The starting design was a helical minibinder of 71 residues, set against a HypC/HybG/HupF family hydrogenase formation chaperone from Actinomadura. All structures and outcomes described here were computed, and no binding experiment backs them.

Target sequence: MCLEQVGRVVTTGDGRAVVARGKARAVVSLVILTLEGVPVVSGDWLVMHSGIAVRKISAEEAAGMAAVRDGAGGRRP

Starting binder sequence: SLSRKELKKDAMNLFKMLMGEALGISEEEAEEIIKRFKKDPEEAKRFLEKFRKNYPEEAEWMRKLIKFLLQ

Co-folded model of the target and the binder:
């Protein structure tokens, strides 16, 4: 089972978001969040699974998830 | 904004992906399963009950997808 990934929305359009994960860009589907009635705008933080945005999270939560993923070197926000 | 047809296309693609990852079901089989659920919604409820036992987090995504796809 793959770890869930976190990205920050750069832009949205056509039911999708371009998200930044470090230097990389990825396109993710907003279908789940759209069905939940959750709006997504540039700057939002998303949890993603297999190219699908599954949850919108706060910047604080995103920073905490990044620290856990990085391990020993990323323990501090 | 996303049209209803495009949203259904994305929902179907996600349903197929989850069915393949969780159950090894082909995309064609997943399409036929949705047709069966339209004819017999109680089969969809039984499927979701079984699916939730093994994939509790994904079951809520699956339930929303199925509900939307049957509309």

The binder presented its first and fourth helices to a short target helix and the neighbouring strands and loops. From the first helix, Leu7 lay against the target's Val31, Thr34 and Leu35, Leu14 against its Ile32 and Ile52, and Met17 against its Ser50. From the fourth, Trp61, Leu65 and Phe68 added hydrophobic contacts, mainly around the target's Ile32 and Leu35. The binder's Asp10 and Lys64 formed salt bridges with the target's Arg16 and Glu36, respectively.

Each mutant changed one binder residue in the current lead, which at first was this starting design.

## Leu7Phe

Leu7 rested on Val31, Thr34 and Leu35 of the target helix. With Leu7Phe installed, the design was predicted to be an inferior binder, and leucine stayed. The mutant had no reliable modelled pose. Phenylalanine is also hydrophobic, but its broad, rigid ring may not fit a surface that accommodates leucine.

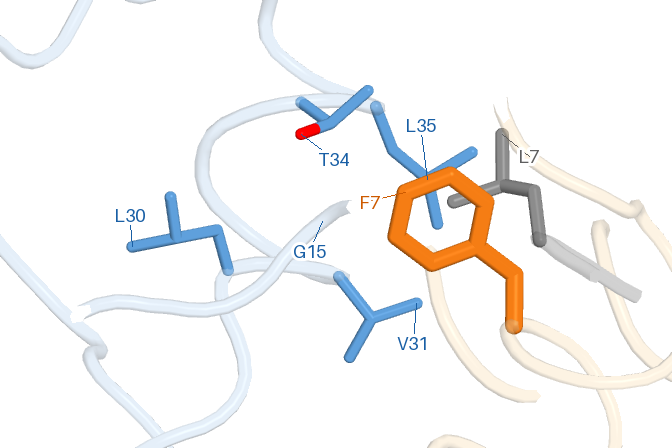
Leu7Phe near the target's Val31, Thr34 and Leu35, with the old side chain in gray, the new one in orange and target residues in blue. The close-ups each come from a single predicted structure, whose polar contacts are dashed; only those that persist from model to model count as bonds in the text.

## Asp10Gln

Asp10 paired with the target's Arg16 and leaned on its Val31. The computed verdict on Asp10Gln was strongly beneficial, and this mutant became the current lead. Gln10 gave up those contacts and hydrogen-bonded to the backbone of the target's Asp14, while the binder's Leu18 gained contact with the target's Ile52. A longer, neutral amide probably suits this spot because it can reach the backbone without bringing negative charge near Asp14. An exposed salt bridge can be worth less than it looks.

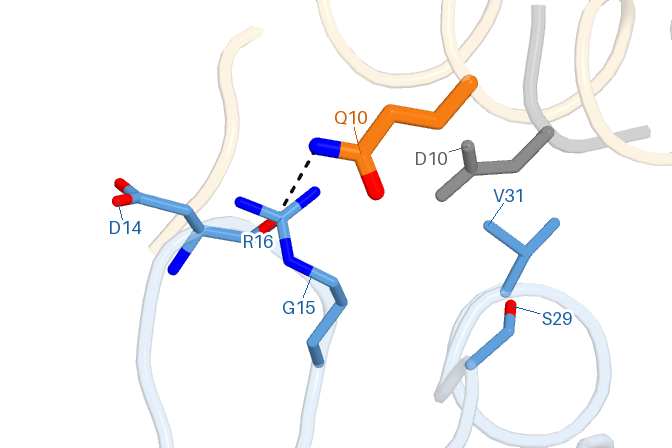
Asp10Gln with the target's Asp14, Gly15, Arg16 and Val31.

## Ala11Gly

Ala11 only grazed the target's Val31. Following Ala11Gly, the modelled complex was much less stable, so alanine was kept. Gly11 still grazed Val31, but the binder's Leu65 lost its contact with the target's Ile32. Glycine favors helices far less than alanine does, and removing the methyl group may have loosened the binder's own packing.

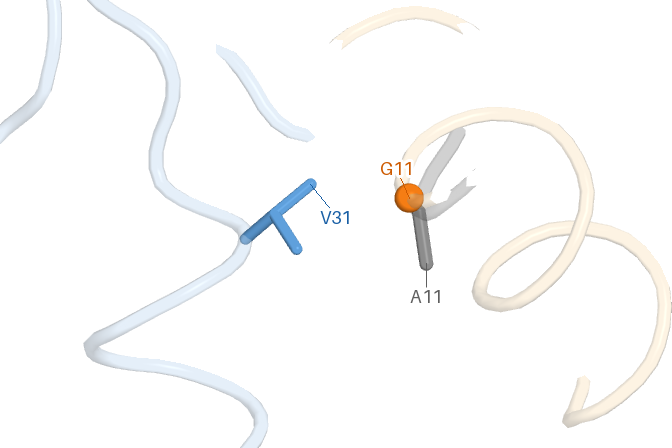
Ala11Gly beside the target's Val31.

## Gln10Trp

Gln10 held the hydrogen bond to the backbone of the target's Asp14. For the Gln10Trp mutant, the interface was predicted to bind far worse, and glutamine remained. No convincing pose emerged. A bulky indole probably could not reproduce the reach and bonding geometry of a slender amide.

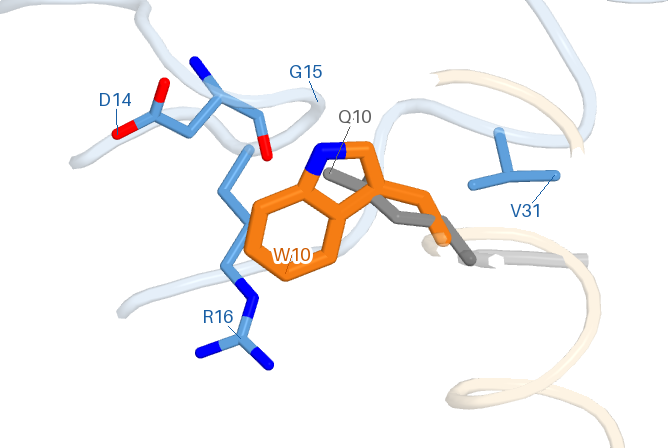
Gln10Trp with the target's Asp14, Gly15, Arg16 and Val31.

## Ala11Asn

Ala11, at the edge of the target's Val31, was next changed to asparagine. Following Ala11Asn, predicted binding was sharply reduced, and the mutation was dropped. The binder could not be placed with confidence. Asparagine is larger and more polar than alanine and, like glycine, a poorer helix former; any of these could have mattered.

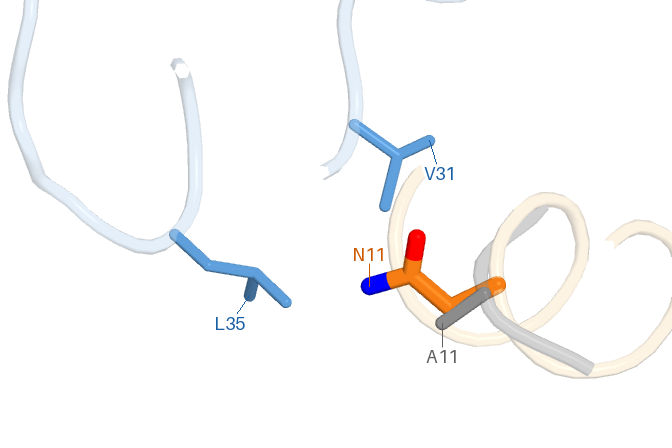
Ala11Asn laid onto the earlier design's pose, near the target's Val31 and Leu35.

## Leu14Tyr

In the current lead, Leu14 touched the target's Ser29, Val31, Ile32 and Ile52. With Leu14Tyr installed, the design was expected to be a markedly inferior binder, so leucine was retained. Tyr14 kept Ser29 and Ile52 but lost Val31 and Ile32, and a new contact between the binder's Gln10 and the target's Gly15 did not compensate. The flat ring apparently could not nestle against the target helix as leucine had.

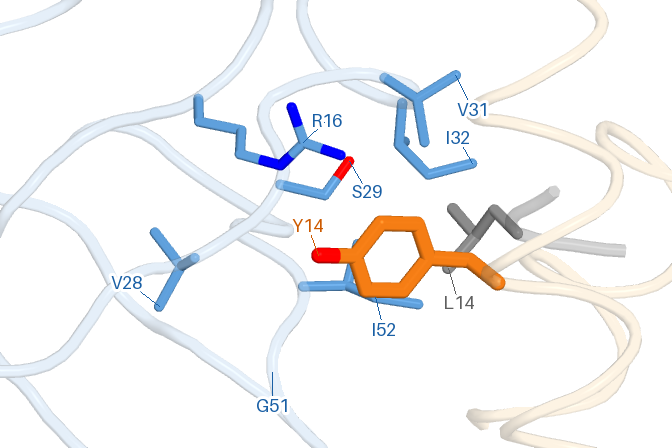
Leu14Tyr among the target's Ser29, Val31, Ile32 and Ile52.

## Glu21Lys

Glu21, farther along the first helix, had no lasting contact with the target. Glu21Lys was judged beneficial in the prediction and joined Asp10Gln in the current lead. Lys21 merely brushed the target's Ser50, which hardly explains the gain. Reversing the charge may have improved longer-range electrostatics or interactions within the binder.

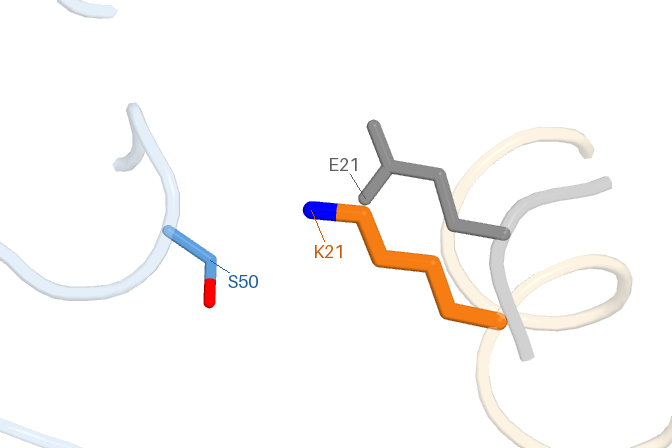
Glu21Lys near the target's Ser50.

## Leu7His

Leu7 still covered the target's Val31, Thr34 and Leu35. Following Leu7His, the computed complex was far less stable, and the current lead stood. Its placement on the target was uncertain. Histidine offers a polar ring to a largely nonpolar patch, so both shape and chemistry were plausibly mismatched.

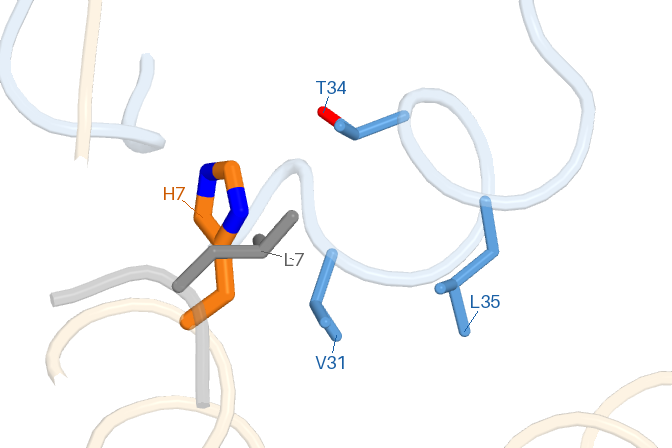
Leu7His facing the target's Val31, Thr34 and Leu35.

## Leu65Met

Leu65, on the fourth helix, sat against the target's Ile32. For the Leu65Met mutant, the modelled interface bound much worse, and the mutation was set aside. There was no dependable pose to inspect. Methionine is close to leucine in size but unbranched and more flexible, which suggests that shape mattered here beyond hydrophobicity.

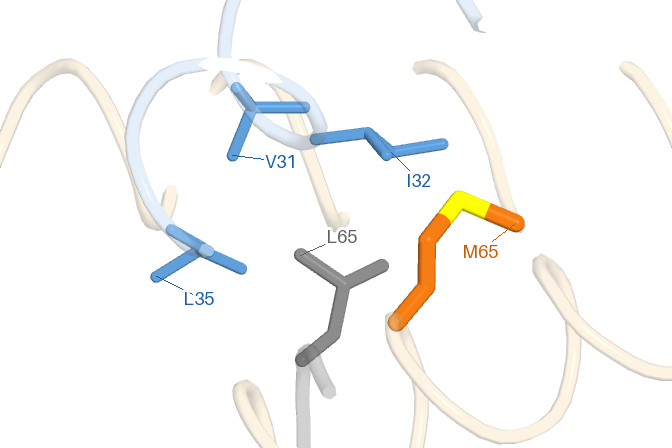
Leu65Met with the target's Val31, Ile32 and Leu35.

## Leu65Ala

The same Leu65, in contact with the target's Ile32, was shortened to alanine. Following Leu65Ala, expected binding was greatly reduced, so leucine stayed. The pose was again unresolved. Alanine probably left a gap beside Ile32, and together with the methionine result this pointed to a need for both leucine's volume and its branching.

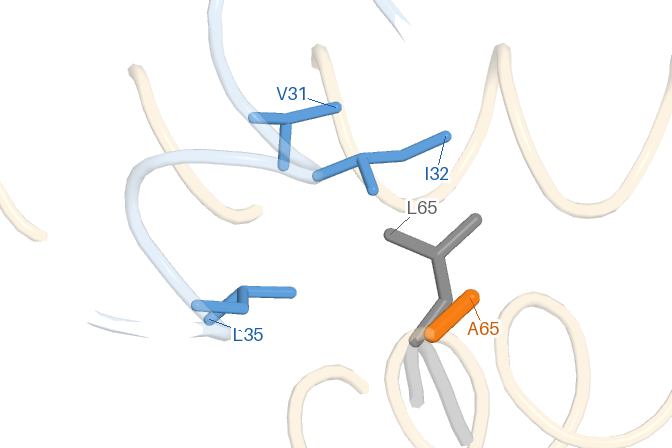
Leu65Ala with the target's Val31, Ile32 and Leu35.

## Leu7Ile

Leu7, lying across the target's Val31, Thr34 and Leu35, was exchanged for its isomer. With Leu7Ile installed, the design was predicted to be a far poorer binder and was not kept. No trustworthy pose was found. Isoleucine branches nearer the backbone, which changes its reach and suits a helix less well. Taken with phenylalanine and histidine, this implied a close fit to leucine's particular shape.

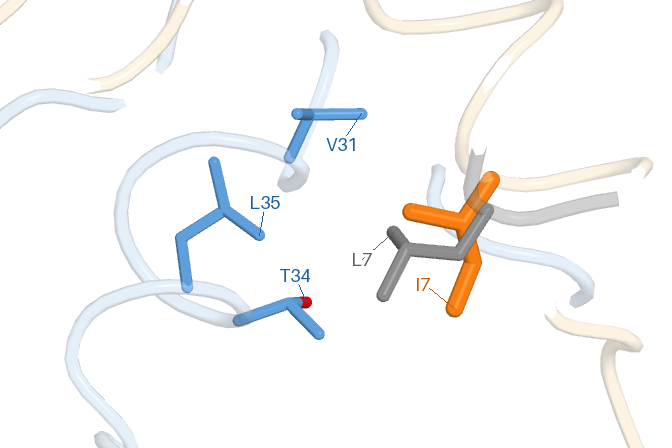
Leu7Ile facing the target's Val31, Thr34 and Leu35.

## Lys64Glu

Lys64 lay against the target's Glu36 and formed a salt bridge with it. The computed verdict on Lys64Glu was strongly detrimental, and lysine remained. The mutant did not settle into a credible pose. Placing one carboxylate opposite another likely turned an attraction into a repulsion.

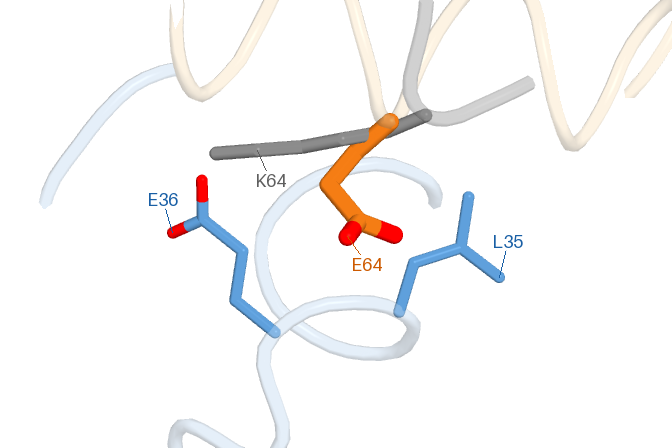
Lys64Glu beside the target's Leu35 and Glu36.

## Lys64Asp

Lys64, the partner of the target's Glu36, was then replaced with aspartate. Following Lys64Asp, the predicted complex was much less stable, leaving the current lead unchanged. This pose was also uncertain. A shorter acid was no remedy, consistent with Glu36 favoring a positive partner, although no neutral residue was tried to separate lost attraction from added repulsion.

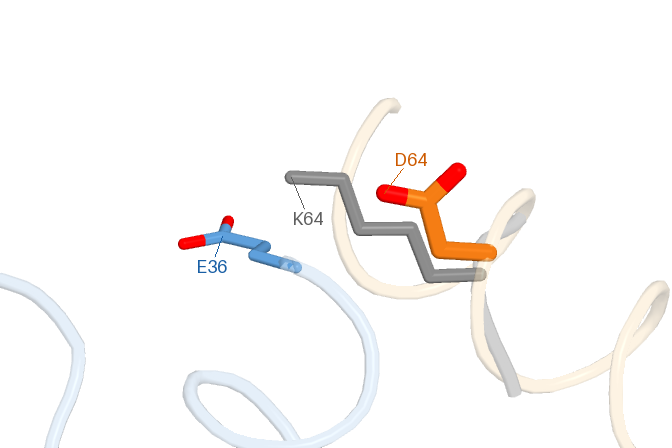
Lys64Asp laid onto the earlier design's pose, near the target's Glu36.

## Ala11Phe

Ala11 made only its faint contact with the target's Val31. For the Ala11Phe mutant, the interface was computed to bind far worse, and alanine was retained. No reliable arrangement of the complex appeared, perhaps because the ring had no room. With smaller, polar and bulky replacements all faring badly, this position seemed to need a compact, helix-favoring residue despite touching so little.

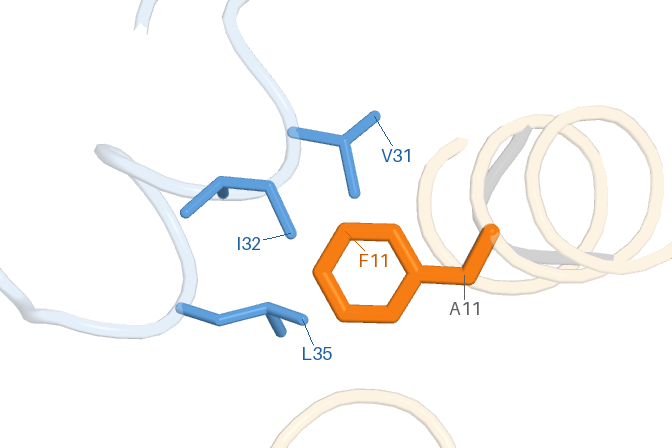
Ala11Phe laid onto the earlier design's pose, near the target's Val31, Ile32 and Leu35.

## Leu70Ile

Leu70, near the binder's C-terminus, had no persistent contact with the target. Following Leu70Ile, predicted binding was essentially unaltered, and the mutation was not carried forward. Ile70 stayed clear of the target too. The same exchange had been costly at position 7, but here there was presumably no interface fit to disturb.

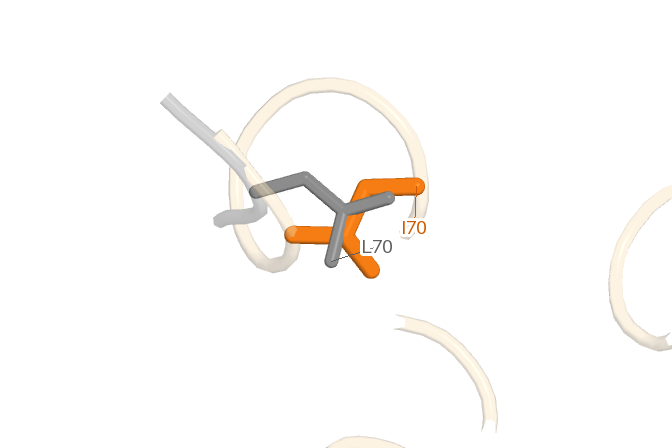
Leu70Ile, with no target residue close enough to be drawn.

## Trp61Ile

In the current lead, Trp61 spread over the target's Ile32, His49, Ile52 and Val54. With Trp61Ile installed, the design was predicted to be a superior binder and became the current lead. Ile61 lost Ile52 but kept the rest. The binder's Glu58 now touched and hydrogen-bonded to the target's His49, and its Lys64 reached the target's Ile32. An unfavorable approach between the binder's Glu57 and the target's Glu4 also disappeared. The smaller side chain probably let the fourth helix seat itself better, to the benefit of neighbouring residues.

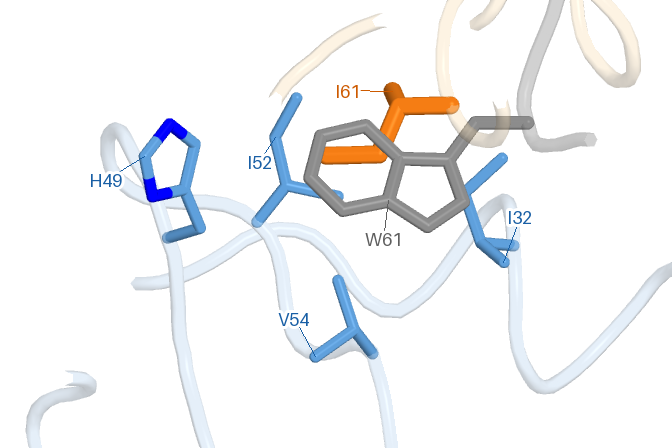
Trp61Ile among the target's Ile32, His49, Ile52 and Val54.

## Ala22Tyr

Ala22, on the first helix, made no regular contact with the target. The computed verdict on Ala22Tyr was inconsequential, so alanine stayed. Tyr22 hydrogen-bonded to the target's Ser50, while the binder's Met17 lost contact with the target's Ile52. The gain and loss may have cancelled, or a hydrogen bond at the rim may simply have been worth little.

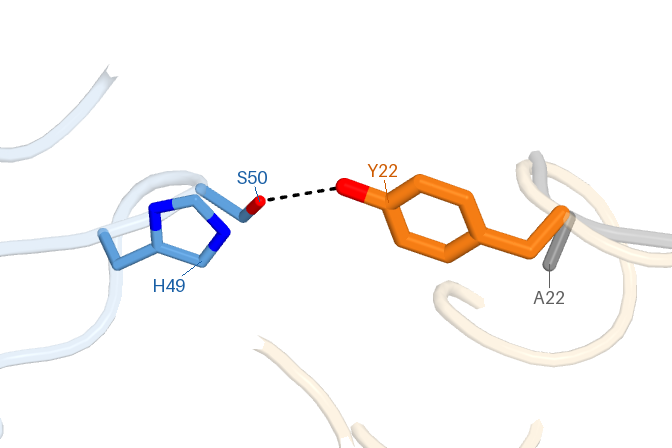
Ala22Tyr near the target's His49 and Ser50.

## The final design and its interface

The best design overall was Asp10Gln/Glu21Lys/Trp61Ile. It was predicted to bind far better than the start, and its interface was modelled with confidence.

Final binder sequence: SLSRKELKKQAMNLFKMLMGKALGISEEEAEEIIKRFKKDPEEAKRFLEKFRKNYPEEAEIMRKLIKFLLQ

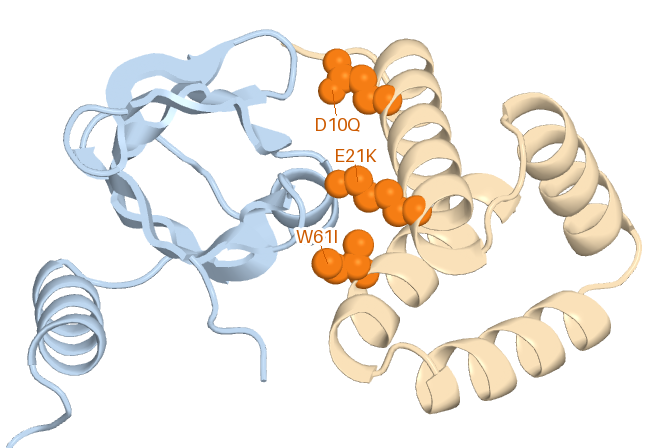
The whole final complex, with the target in pale blue, the binder in pale orange and the side chains that differ from the start as orange spheres.

The predictions favor closely fitted aliphatic side chains over the target's hydrophobic surface. On the binder, that means leucine at 7 against Val31, Thr34 and Leu35, leucine at 14 against Ser29, Val31 and Ile52, leucine at 65 against Ile32, and isoleucine at 61 against Ile32, His49 and Val54, with a compact alanine at 11. The binder's Leu2, Met17, Glu57 and Phe68 also touched the target but were never varied.

Around that core, the predictions favor a neutral amide at binder position 10 for the backbone of the target's Asp14, a positive charge at 64 for its Glu36, and room for the binder's Glu58 to reach its His49. Lysine was preferred to glutamate at 21, for reasons the contacts left unclear.

They argue against aromatic rings at binder positions 7, 10, 11, 14 and 61, acids at 64, and glycine or asparagine at 11. Even conservative replacements for Leu7 and Leu65 were heavily disfavored, so in the models this target rewarded exact shape more than added hydrophobic bulk.